# Recognition of an acyl-CoA ligase fragment by a nanobody

The target is an exosortase A-associated, AMP-forming acyl-CoA ligase from Betaproteobacteria, and the sequence used here may represent a single domain. The binding site comprises a short, hydrophobic β-strand, neighbouring loops and the C-terminal helix.

Target sequence: MLLGRNADLISIAGKRSSLAYLDHQITAIPGVVDGAFFEPDAASPHGITRLCAFAVAPQLTGRQVLARLRQRVDPAFLPRPLFLVDALPRNSTGKLPRADLQALYESCRTTFRDASR

Starting nanobody: QVQLVESGGGLVQAGGSLRLSCAASGRTFFLFRMGWFRQAPGKERESVAAINSIGNRTHYADSVKGRFTISRDNSKNTVYLQMNSLKPEDTAVYYCAARGPAYDEDSRRPLYWGQGTQVTVSS

Predicted structure:
């Protein structure tokens, strides 16, 4: 389905799309085994979140995936950031529960700078 | 947040075996890449073994290849290190560690560490 339900619709910079369409575009890239776009919960009182994406692409770099994605989607919907991961948290029906995607996002954004010893 | 607790360390004679376990708490264990590290007195902490989040790719330090096996059971939130043919040089504190799910510079370093379990291999 190229357009999803109303919960899947997004608008950025006056342009409209859907998460379902964007997911299809990233998974259509040769070498991308799985992928999903995601709007994380707002972390700021200014209320602006950035569209991110996750990809399973064992033989590609994030730069390569992003470069190929630029050929498929309007620049307004390019993810900031794109995360490469081993797997997406799909449930037994193949769906991606929002709570699990939010937890994946938070885990991907976590940094630990001084882990020497 | 993930908390990691190692167990299974102890004193063993050279040639013997031990199995270390790392119990993970938290809602999202299955997302993390896991590893075992060790630190002998006076030495830097070194990576021993690593396993990806779904368990289908592993890596080992050259010094332990063929003797040690890392595995995970995501249904039990547990990572294991089977250590066979132990040598006195394997004596160290062994740490379980979790790396973030994404491949970037910040996710290459572990986010979470266990407190460690002592392994002592006597002659």

All structures and binding changes are computed rather than measured, reflecting how a predictive model rates each variant's interface. Residues are numbered sequentially along each chain, without an antibody numbering scheme. Every replacement is in the nanobody, and each variant is built on and compared with the current lead, initially the starting design.

## The binding loops and the target strand

Phe32Tyr/Ser53Asn/Arg109Tyr, which alters all three binding loops (CDR1, CDR2 and CDR3), is predicted to impair binding greatly. In the lead, Ser53 hydrogen-bonds to target Asp86 through both backbone and side chain, Phe32 grazes target Ser107, and Arg109 lies near the like-charged target Arg113. The variant cannot be placed reliably, so any relief of repulsion appears outweighed, perhaps because asparagine fits poorly against Asp86.

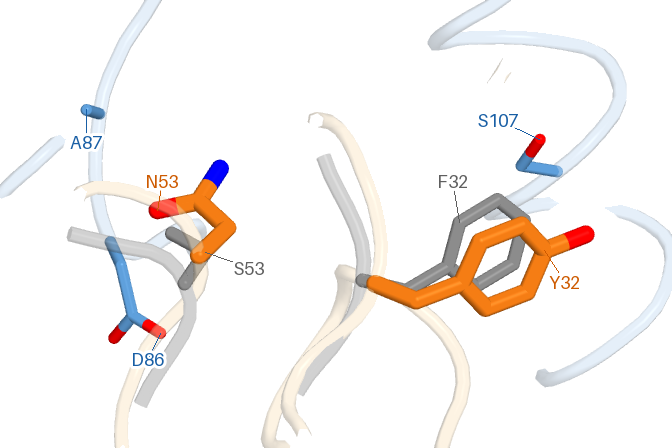
Ser53Asn and Phe32Tyr beside target Asp86, Ala87 and Ser107, with old side chains gray, new ones orange and target residues blue. These views use one predicted model apiece and draw its polar contacts as dashes; the text goes by what most predictions agree on, which may be fewer bonds.

Pro101Arg/Tyr103Phe/Pro110Ile, all in CDR3, is a far poorer predicted binder. Pro101 normally rests against target Leu104, Ser107 and Cys108, while Tyr103 pairs its backbone with target Leu84 and lies along Leu84, Val85 and Asp86. Pro110 has no lasting contact. No dependable complex emerges, possibly because a long, charged arginine suits the compact proline site badly.

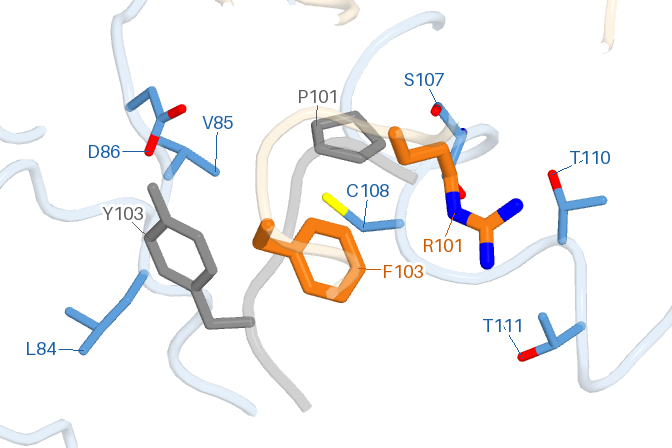
Pro101Arg and Tyr103Phe with target Leu84, Asp86, Ser107 and Cys108.

Phe30Met/Pro101Asn/Tyr103Met is expected to hurt binding. In CDR1, Met30 preserves the contact with target Pro89. Asn101 leaves the helix for target Val85 and Asp86, and Met103 keeps the backbone pairing but packs only against target Leu84. Salt bridges appear from binder Arg33 to target Asp86 and from binder Asp106 to target Arg113, but they apparently cannot repay the lost packing, including that of binder Ala102 against target Phe83.

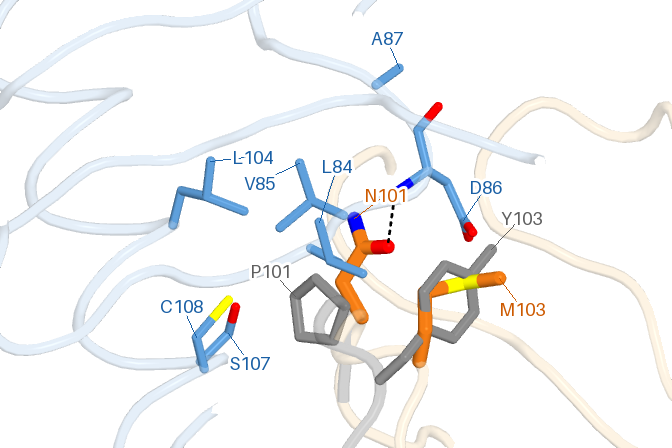
Pro101Asn and Tyr103Met with target Leu84, Val85, Asp86 and Leu104.

Tyr103Phe/Pro110Lys is expected to be a much weaker binder. Position 103 loses only a hydroxyl beside the target strand, and position 110 has no steady contact to lose, yet the complex becomes uncertain. Either the hydroxyl or the proline's restraint on CDR3 may matter.

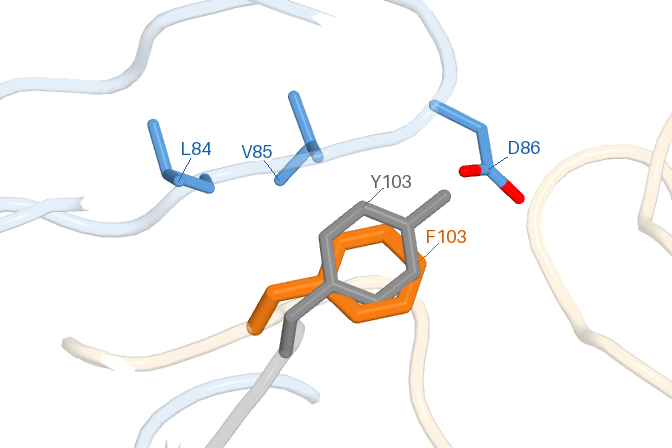
Tyr103Phe beside target Leu84, Val85 and Asp86.

## Target Asp86 and the flanking surfaces

Leu31Thr/Ser53Gly/Arg109Ser is predicted to impair binding. Thr31 still meets target Leu104, and Ser109 removes the charge near target Arg113. Gly53, however, retains only the backbone hydrogen bond to target Asp86, and the nanobody shifts. Losing the serine hydroxyl, a good partner for a carboxylate, is a plausible cause.

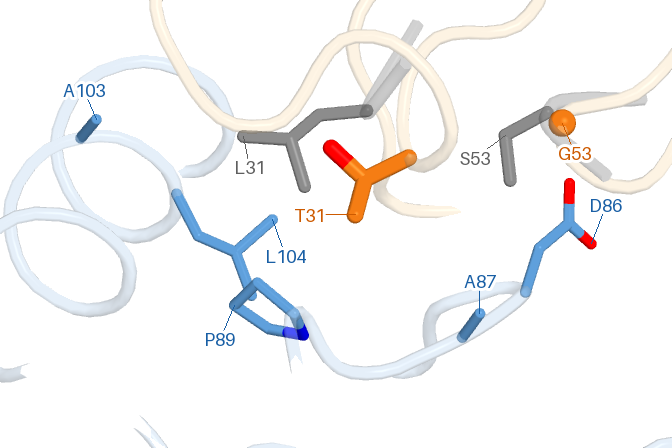
Leu31Thr and Ser53Gly with target Asp86, Pro89 and Leu104.

Arg57Ile/Asp106His/Pro110Tyr gives a poorer predicted binder. Position 57 in CDR2 loses a glancing contact with target Pro58, and Tyr110 finds no partner. Position 106 exchanges packing against target Thr111 for packing against target Ala115 and a hydrogen bond to its backbone, while binder Arg33 gains a salt bridge to target Asp86. These contacts do not explain the decline.

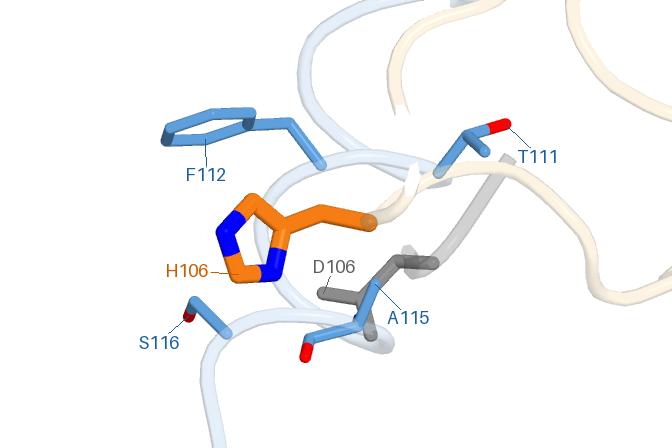
Asp106His with target Thr111, Phe112 and Ala115.

Pro101Val/Ala102Glu/Asp104Lys is expected to hurt binding severely. The lead's Pro101 lies against the helix, Ala102 fits against target Phe83 and Cys108, and Asp104 has no steady partner. The variant has no well-defined binding mode, perhaps because glutamate brings bulk and charge into a small nonpolar site.

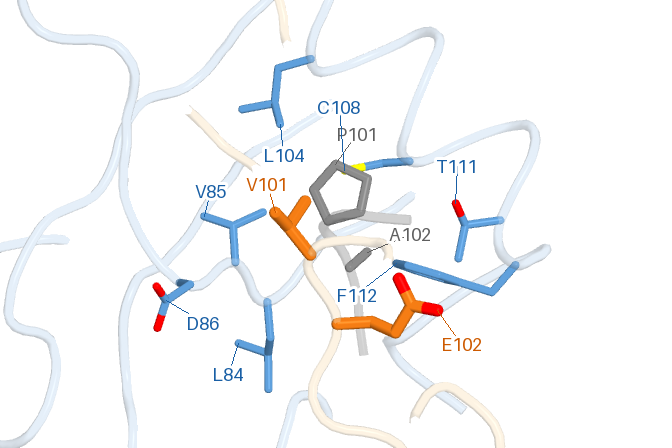
Pro101Val and Ala102Glu with target Leu84, Leu104 and Cys108.

With Phe32Arg/Arg33Asn/Ser53His, predicted binding is greatly impaired. Phe32 and Arg33 only brush target Ser107 and Asp86, respectively, whereas Ser53 engages Asp86 closely. An imidazole may crowd that site, although there is no trustworthy structure to confirm it.

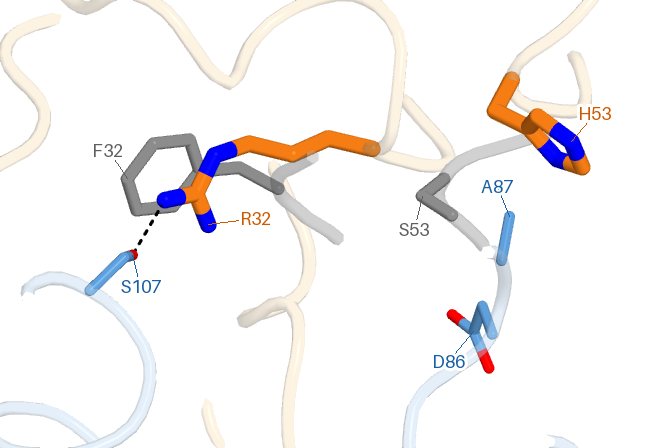
Ser53His and Phe32Arg near target Asp86, Ala87 and Ser107.

## CDR3 between strand and helix

Pro101Gly/Tyr103Trp/Arg109Tyr leaves predicted binding essentially unchanged and is not carried forward. Gly101 trades proline's packing for a backbone hydrogen bond to target Ser107, and Tyr109 has no steady contact. Trp103 keeps the tyrosine's contacts, reaches target Pro58 and hydrogen-bonds to target Asp86. The larger ring may offset what is lost at the helix.

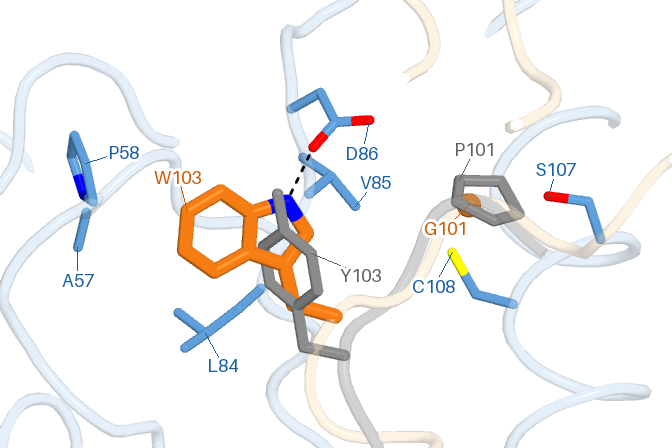
Tyr103Trp and Pro101Gly with target Pro58, Leu84, Asp86 and Ser107.

Pro110Lys/Leu111Glu is a much poorer predicted binder. The lead's Leu111 leans on target Thr110 and Thr111, but the variant finds no reliable position. Glutamate might be repelled by nearby target Asp114, or losing the proline might unsettle the loop.

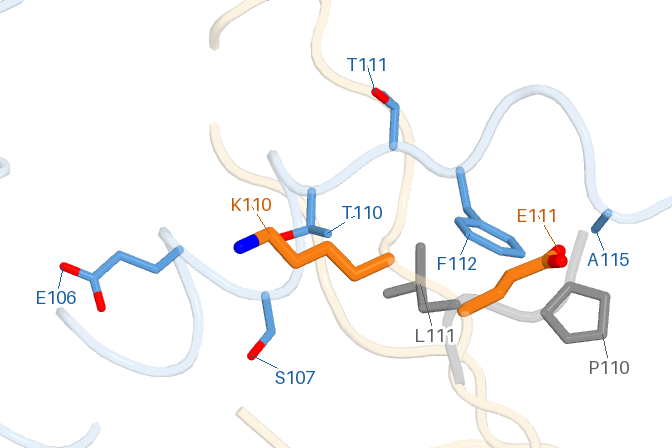
Leu111Glu and Pro110Lys, laid onto the earlier design's pose, with target Glu106, Thr110 and Thr111.

Ala102Gly/Tyr103Asn/Leu111Lys is predicted to impair binding sharply. It removes the methyl group facing target Phe83 and Cys108, the ring along the strand and the leucine against the helix. Losing so much nonpolar surface together may explain why no convincing complex forms.

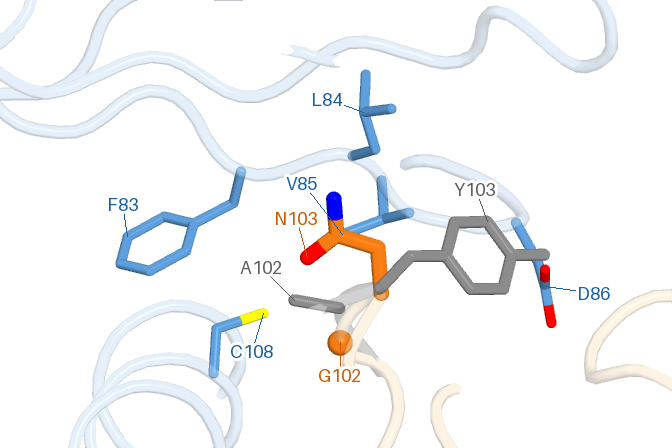
Tyr103Asn and Ala102Gly with target Phe83, Leu84 and Cys108.

Asn52His/Arg109Glu is expected to be a far weaker binder. Asn52 ordinarily sits against target Asp86, where histidine may be too bulky. Glu109 could in principle attract target Arg113, but the predicted arrangement is too uncertain to show such a pair.

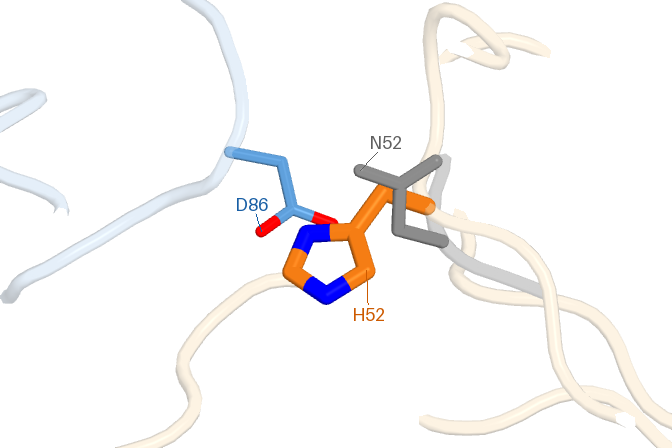
Asn52His beside target Asp86.

Arg57Ser/Glu105Trp is predicted to improve binding and becomes the current lead. Ser57 gives up the marginal contact with target Pro58. Whereas Glu105 has no steady partner, Trp105 packs against target Pro81, Phe83 and Phe112 and hydrogen-bonds to the backbone of target Leu82. Binder Asp104 also gains packing and a hydrogen bond at target Leu84. An indole can cover a hydrophobic patch while donating a hydrogen bond, making it the likelier contributor, although neither replacement is tested alone.

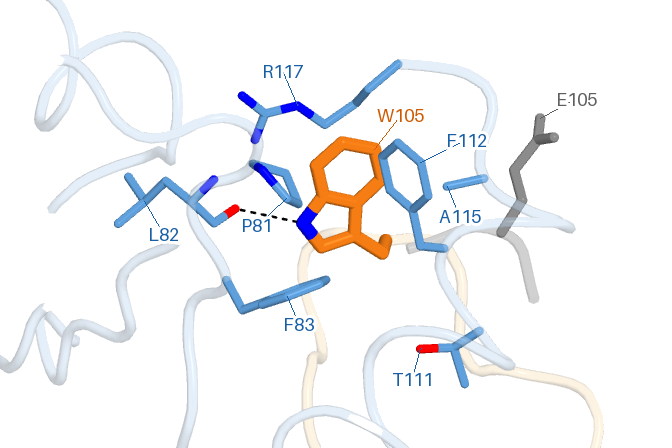
Glu105Trp, with the old binder laid onto the new pose, near target Pro81, Leu82, Phe83 and Phe112.

Ala102Ser/Tyr103Asp/Asp106Ser is a far poorer predicted binder than this new lead. Ser102 bonds to the backbone of target Leu84 but loses target Phe83, Asp103 keeps only the backbone pairing, and Ser106 loses a faint contact with target Ala115. The nanobody shifts, separating its Asp104 from target Leu84 and its Phe32 from target Ser107. Hydrogen bonds along the strand seem insufficient without the accompanying packing.

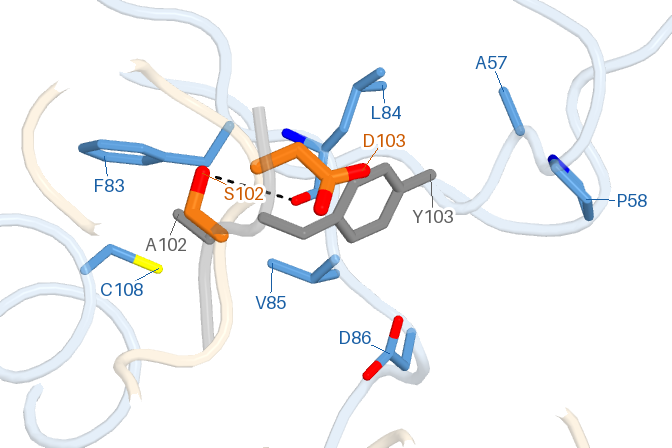
Tyr103Asp and Ala102Ser with target Phe83, Leu84, Asp86 and Cys108.

## The loops along the target helix

Phe30His/Leu31Phe/Leu111Arg is expected to be a stronger binder and takes over as the current lead. His30 lets go of target Pro89, while Phe31 presents a broader side chain to the same target residues as leucine, namely Pro89, Ala103 and Leu104. Arg111 exchanges contact with target Thr110 for packing and a salt bridge with target Asp114. Both the charge pair and the ring may help, but their shares cannot be separated.

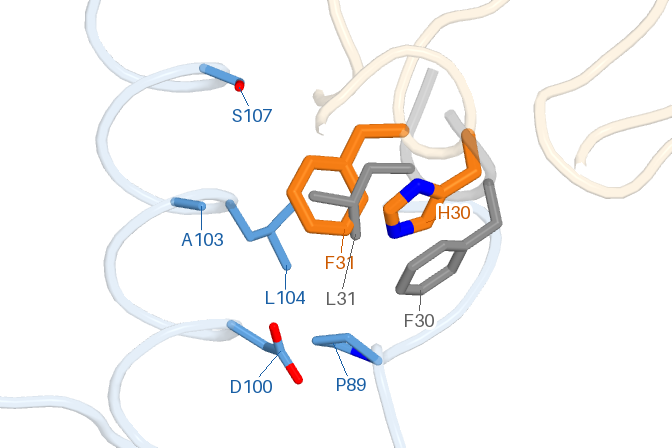
Leu31Phe and Phe30His with target Pro89, Ala103 and Leu104.

Thr28Ile/Ser107Arg is expected to hurt binding greatly, so the lead stands. In CDR1, Thr28 skims target Ala103 and Ser107, whereas Ile28 packs against Ala103. In CDR3, binder position 107 loses a slight contact with target Ala115. Such small changes leave the large decline unexplained.

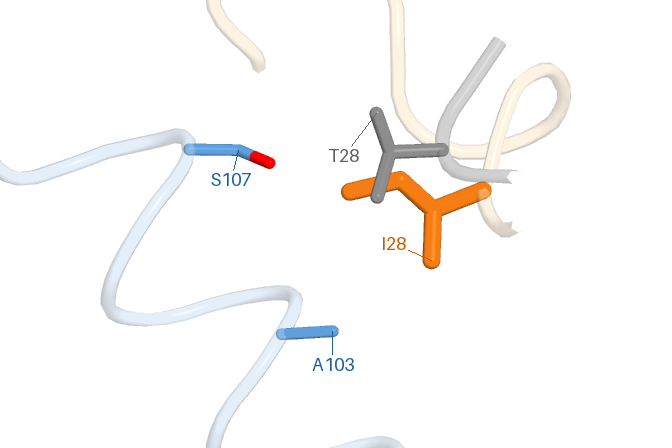
Thr28Ile beside target Ala103 and Ser107.

## The assembled interface

The best design overall carries Phe30His/Leu31Phe/Arg57Ser/Glu105Trp/Leu111Arg. It is a far better predicted binder than the starting nanobody, and its interface is modelled with confidence.

Final sequence: QVQLVESGGGLVQAGGSLRLSCAASGRTFHFFRMGWFRQAPGKERESVAAINSIGNSTHYADSVKGRFTISRDNSKNTVYLQMNSLKPEDTAVYYCAARGPAYDWDSRRPRYWGQGTQVTVSS

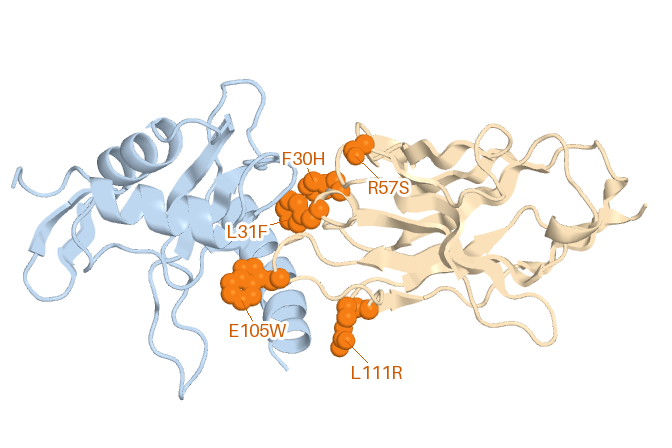
The whole final complex, with the target pale blue, the binder pale orange and side chains that differ from the start as orange spheres.

The predictions favor a CDR3 that combines nonpolar packing with hydrogen bonds to the target backbone. Compact Pro101 and Ala102 fit against the helix and target Phe83. Position 103 suits an aromatic hydrogen-bond donor: tyrosine pairs with target Leu84 and, in the final design, also bonds to the backbone of target Ala57, while tryptophan appears tolerated. Asp104 adds to the hold on the strand, and Trp105 covers target Phe83 and Phe112.

Around this core, the favored design places small, polar Asn52 and Ser53 at target Asp86, Phe31 on the nonpolar patch around target Leu104, Phe32 against target Ser107, and Arg111 opposite target Asp114. The predictions discourage added bulk at binder positions 52 and 53, glycine at 53, charge at 101 or 102, nonaromatic residues at 103 and loss of Pro110. Each of these cautions is inferred from combined replacements.